Q: The target is a response regulatory domain-containing protein from Alphaproteobacteria.

Target sequence: MSMILVVDDDPTVRMIAAEILTTAGHQVIEAADGDEALTLVAANAFDLVVLDMLMPNKDGLETIVELRRARPQIRILAISSGGRMDASQLLRMALVFGADETMAKPLRSEAFSEAVSRLLSRAGVEPDPKSVAAELSAAPGVRGRSF

Starting minibinder: MKSVEEELYEILWQLQKLIKLYKIMDKEQRERNREKLKEFIRDLKEKFEKLKDFGGNKELVKEIEELLKEAEKMVQ

The two are predicted to dock like this:
Amino acid sequence: MSMILVVDDDPTVRMIAAEILTTAGHQVIEAADGDEALTLVAANAFDLVVLDMLMPNKDGLETIVELRRARPQIRILAISSGGRMDASQLLRMALVFGADETMAKPLRSEAFSEAVSRLLSRAGVEPDPKSVAAELSAAPGVRGRSF
Amino acid sequence: MKSVEEELYEILWQLQKLIKLYKIMDKEQRERNREKLKEFIRDLKEKFEKLKDFGGNKELVKEIEELLKEAEKMVQ
């Protein structure tokens, strides 16, 4: 199961991102700023965070630093349309402080889906319907897979 | 389209933000990102050096110089 957190203060961007990701078979939770995002990450296991750089209260750059401290292995896709600063400069800072990849807004469905798939292949496996049944009846050998 | 003064203000903002974010980082994050931070600061310094003599705001130039020194010291 891929569980994705979408963090953006713009509800239209959150709606578009969530639509693309749920159509691709992922579970999506939304947050409107970095403080809400960190609260959700403390309570849930996310495979990927899609994170806007400019938000009120706690911005995306501060959120990256705190996410990396709390969840060193979480995948982070930083997004931005810019604002007071050029989007390319904000996204470069995001990479320096720990984002795995960046993408300028507006989010294009194919490019966004491809970036998410790439990041999730490095974070772990997609939800597997048989994994619930396997856990209920699992033997140690199944978990010890050949490497 | 950007004026020299706009570019200098962007450098200032990036240095201020970088210094703030560095203070939030723990020791492991600082060490892990040391080389990326050094490279980022070096690139800002190179851009600043190309612009500083063309800006009219001497206090802005002086503030950027002070922040560059602080940033370089932080990431030694």

A: All structures and outcomes here are computed predictions, untested by experiment.

Q: What does K17Y/L21Y do in the first round?

A: It gives a far poorer predicted binder, so the parent sequence stays. Binder Lys17 forms a salt bridge with target Asp59, and Leu21 lies against target Leu61, Glu62, Val65 and Phe97. Tyr21 hydrogen-bonds to Asp59 but loses Val65, and the salt bridges from binder positions 17 and 20 disappear. Lost charge pairing and extra bulk may both contribute.

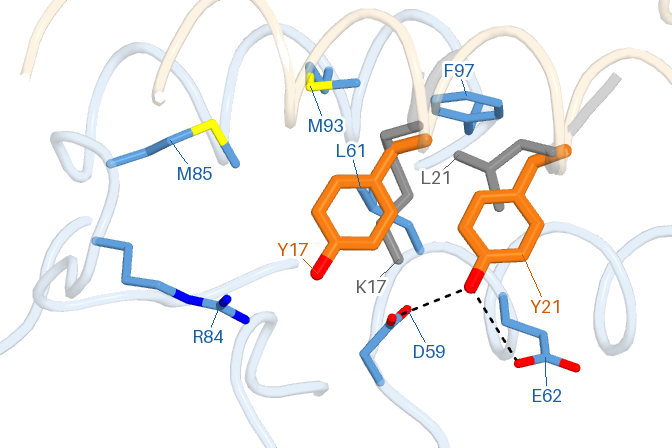
K17Y/L21Y near target Asp59, Leu61, Glu62 and Phe97, with old side chains gray, new ones orange and target residues blue. The close-ups each come from a single predicted structure, whose polar contacts are dashed; the text counts only contacts that most of the models share.

Q: How does L18F/I24M fare?

A: It is a predicted gain and becomes the parent sequence. Binder Phe18 meets target Phe97, as leucine did, perhaps benefiting from ring-to-ring contact. The longer Met24 trades target Val65 for Glu62 and Glu66, keeping the backbone hydrogen bond to Arg69. Neither mutation can be credited alone.

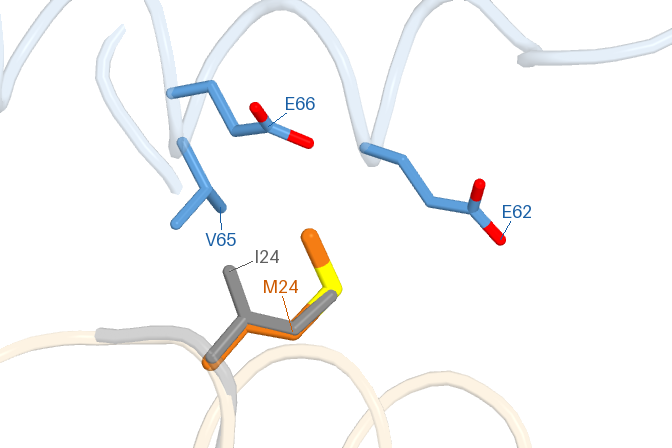
I24M near target Glu62, Val65 and Glu66, with the old binder overlaid on the new pose.

Q: What about D43T, in the binder's second helix?

A: It is predicted to be tolerated, with no advantage, and is not kept. Neither Asp43 in this parent sequence nor threonine makes a lasting contact with the target.

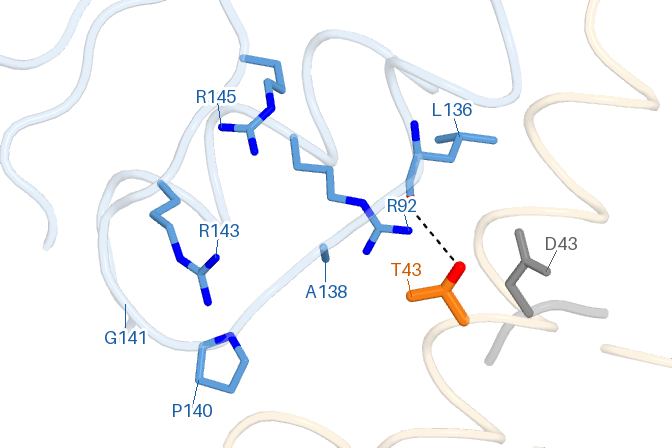
D43T with target Arg92, Arg143 and Arg145.

Q: And L21M/L37V?

A: The pair is predicted to be damaging and is dropped. Binder Met21 loses target Val65, though Met24 picks it up, and Lys17 loses its salt bridge to target Glu62. Binder Leu37 rests against target Val96 and Phe97, whereas the shorter valine only grazes Val96. Looser hydrophobic packing at either position could be responsible.

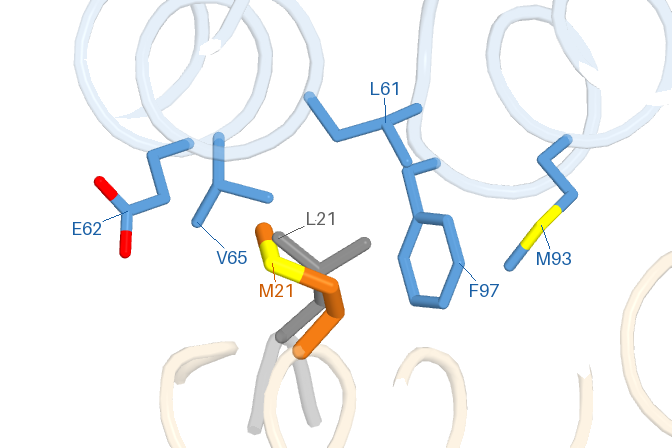
L21M among target Leu61, Glu62, Val65 and Phe97.

Q: What happens with D43S?

A: The prediction is about level, so Asp43 stays. Binder Ser43 makes a hydrogen bond to target Arg92 where aspartate had no stable contact, but this apparently adds little.

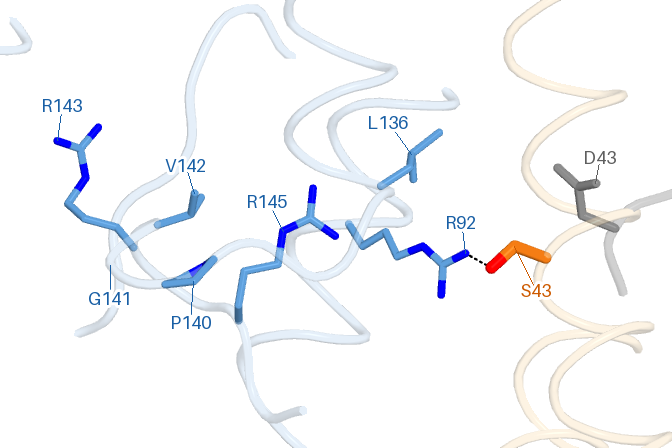
D43S with target Arg92, Arg143 and Arg145.

Q: What does M25Q do, in the loop after the binder's first helix?

A: It makes a better predicted binder and joins the parent sequence. Gln25 touches target Val65 and Phe97, just as methionine did. Elsewhere, binder Lys36 gains target Val96 and binder Gln14 loses target Met93. A polar amide may suit the loop, but the contacts do not clearly explain the gain.

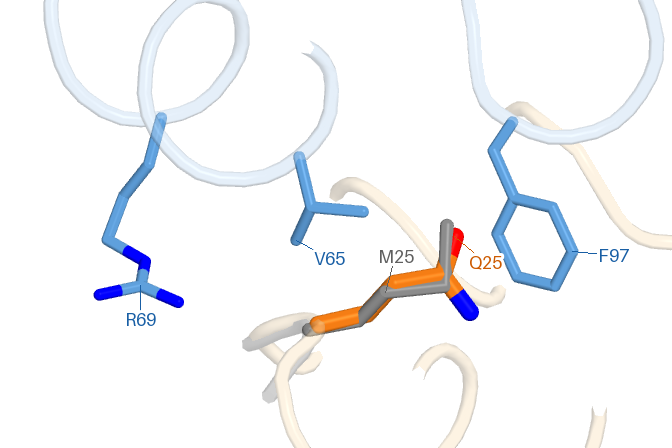
M25Q beside target Val65, Arg69 and Phe97.

Q: How about E10S?

A: It is predicted to be harmless, but no better, and is left out. Binder Glu10 touches target Met85 and hydrogen-bonds to Gln89, while sitting near the like-charged Asp86. Serine gives up all of this, so lost contact and relieved repulsion may cancel.

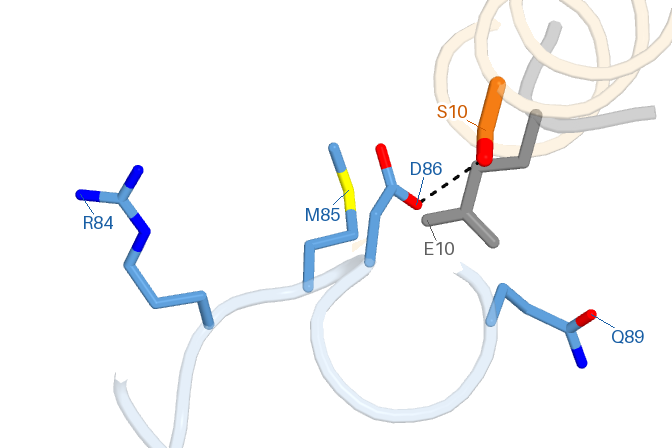
E10S near target Met85, Asp86 and Gln89.

Q: What comes of K36I?

A: A predicted loss, so Lys36 remains. Both side chains lie against target Val96, and binder Gln14 regains target Met93, which leaves the result unexplained by contacts. Possibly a long, flexible side chain suits this helical position better than a beta-branched one.

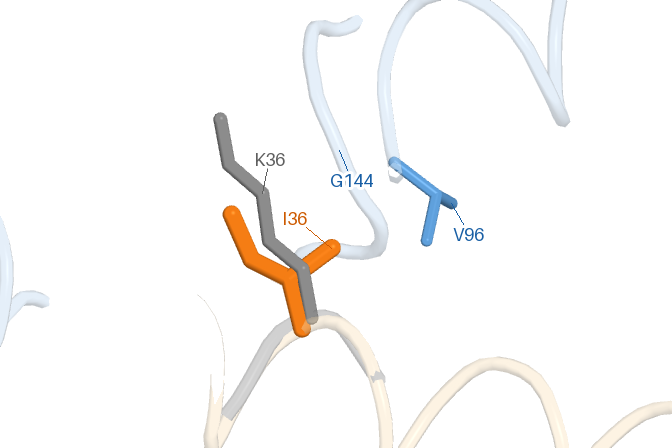
K36I near target Val96 and Gly144, with the old binder overlaid on the new pose.

Q: And E39Q?

A: It is neutral in the prediction and is not adopted. Binder residue 39 only brushes target Arg92 in either form, so its charge seems to matter little. A new hydrogen bond from binder Lys36 to the backbone of target Leu95 brings no evident benefit.

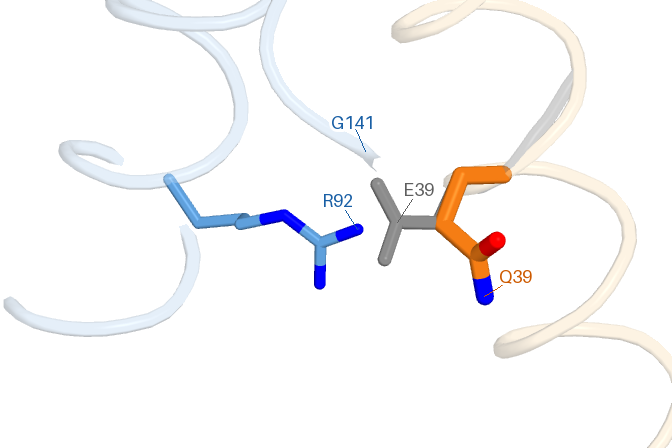
E39Q near target Arg92 and Gly141, with the old binder overlaid on the new pose.

Q: What does F40Y do?

A: It is predicted to be tolerated, without displacing the parent sequence. Either ring at binder position 40 lies across target Arg92, Met93 and Val96, and the hydroxyl finds no hydrogen-bond partner on the target. Binder Gln14 and Leu21 also reach Met93, as in several neutral variants, so those additions seem unimportant.

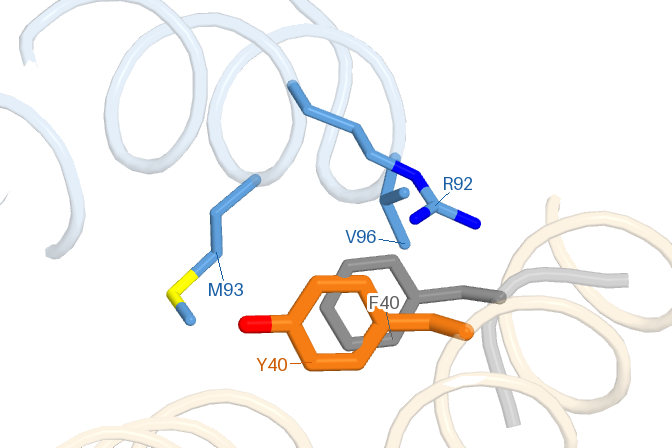
F40Y against target Arg92, Met93 and Val96.

Q: How does L37Q turn out?

A: It comes out even in the prediction, and Leu37 is retained. Binder Gln37 preserves the contacts with target Val96 and Phe97 despite its polar tip. Reach may count for more than hydrophobicity here, which fits the shorter valine's poor contact, although valine came with another mutation.

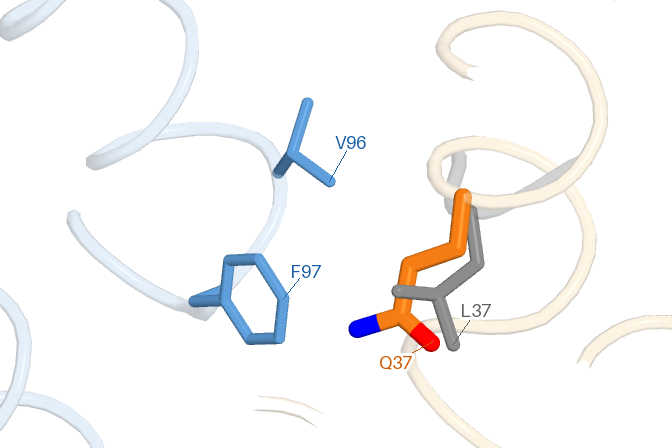
L37Q beside target Val96 and Phe97.

Q: What about Y22W?

A: Predicted binding is essentially unchanged, so Tyr22 stays. Both rings at this binder position only skim target Phe97, and the larger one builds no new interface.

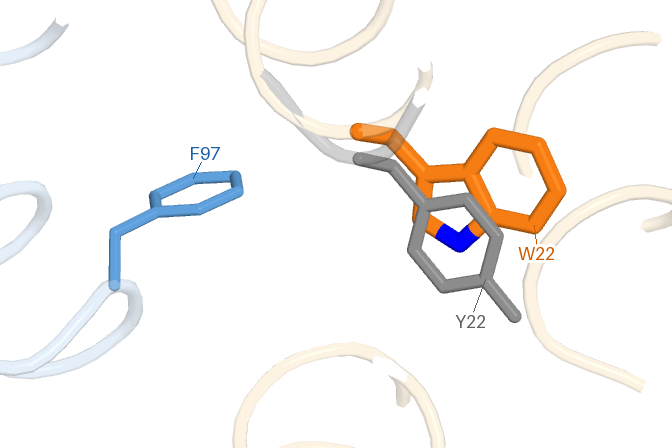
Y22W near target Phe97.

Q: And N57D?

A: It is predicted to be harmless and is not carried forward. This binder loop position has no persistent target contact with either residue. Binder Glu10 loses its hydrogen bond to target Gln89, again at no apparent cost.

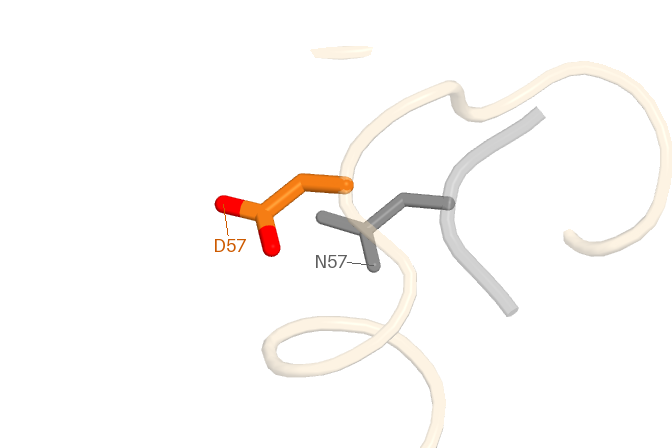
N57D, with no target residue close enough to draw.

Q: How does E10L/L21Y fare?

A: It comes out far behind in the prediction and is discarded. Binder Leu10 touches target Met85 and Gln89 but loses the hydrogen bond. Binder Tyr21 again bonds to target Asp59 and gives up Val65, while Lys17 and Lys20 both lose their salt bridges to target Glu62. Tyr21 is shared with the earlier large loss, making it the likelier cause, though it is not tested alone.

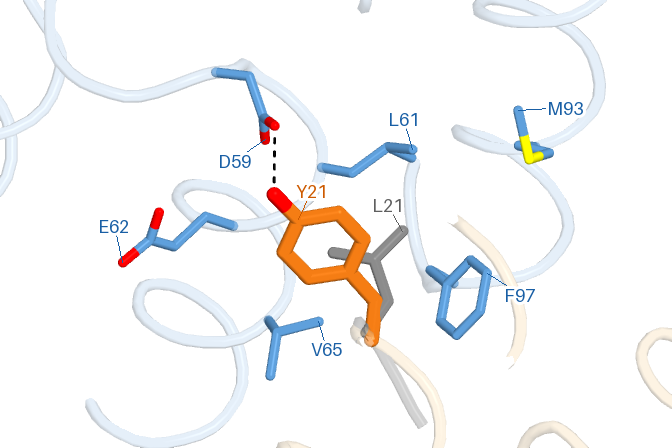
L21Y near target Asp59, Leu61, Glu62, Val65 and Phe97.

Q: What happens with N33Y/F40Y?

A: There is no real predicted change, and the parent sequence holds. Binder Asn33 is at the fringe of target Val96 and Phe97, whereas Tyr33 hydrogen-bonds to target Arg68 and touches Gly98. Binder Tyr40 keeps the phenylalanine's partners. Widening the interface at this edge seems to offer little.

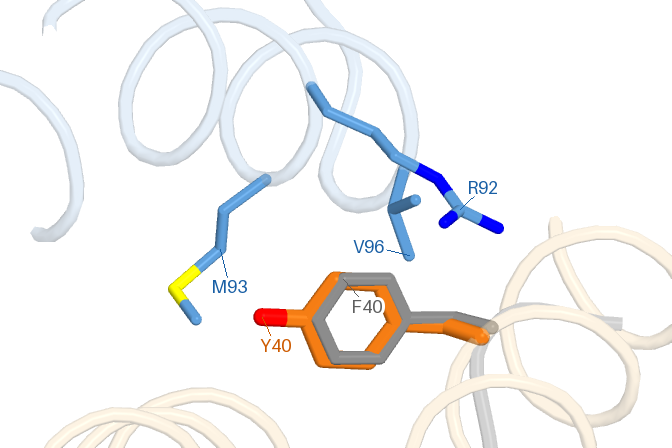
F40Y with target Arg92, Met93 and Val96.

Q: And F40Y/G55A?

A: The pair is predicted to be tolerated, with no gain, and is set aside. Binder Tyr40 again covers target Arg92, Met93 and Val96, while binder loop position 55 makes no sustained target contact as glycine or alanine.

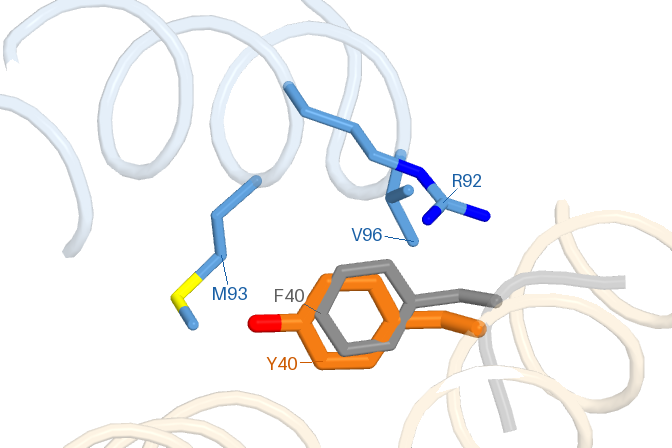
F40Y beside target Arg92, Met93 and Val96.

Q: What does E10S/F40Y do?

A: It about matches the parent sequence in the prediction, as each mutation does alone, and is not kept. Binder Ser10 retains only a glancing contact with target Gln89, and Tyr40 sits against the same target residues as phenylalanine.

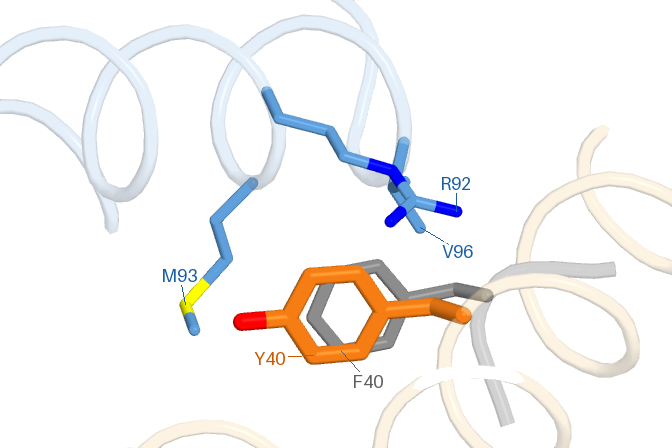
F40Y near target Arg92, Met93 and Val96.

Q: Which design is best overall?

A: The one carrying L18F/I24M/M25Q, a far better predicted binder than the start, with a confidently modelled interface.

Final sequence: MKSVEEELYEILWQLQKFIKLYKMQDKEQRERNREKLKEFIRDLKEKFEKLKDFGGNKELVKEIEELLKEAEKMVQ

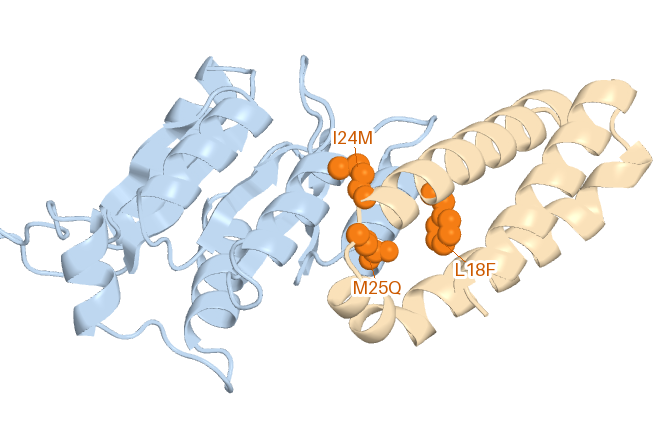
The final complex, with the target pale blue, the binder pale orange and side chains that differ from the start as orange spheres.

Q: What does this target want from a binder?

A: The predictions favor covering its hydrophobic patch of Leu61, Val65, Met93, Val96 and Phe97 while pairing with the acidic residues alongside. On the binder's first helix, that means Leu21 at the center, with Lys17 bridging to target Asp59 and Glu62, and Lys20 to Glu62. Binder Phe18 and Met24 are favored as a pair, followed by Gln25 in the loop.

On the second helix, the predictions favor lysine over isoleucine at 36, a side chain long enough to reach target Val96 and Phe97 at 37, and either phenylalanine or tyrosine at 40. Binder positions 10, 22, 33, 39 and 43 tolerate changes without predicted gain, even though Asp43 forms a salt bridge with target Arg92 in the final model.

The predictions argue most against replacing binder Leu21, especially with tyrosine. Every such variant loses that position's contact with target Val65 and at least one salt bridge to Glu62, though each also carries a second mutation.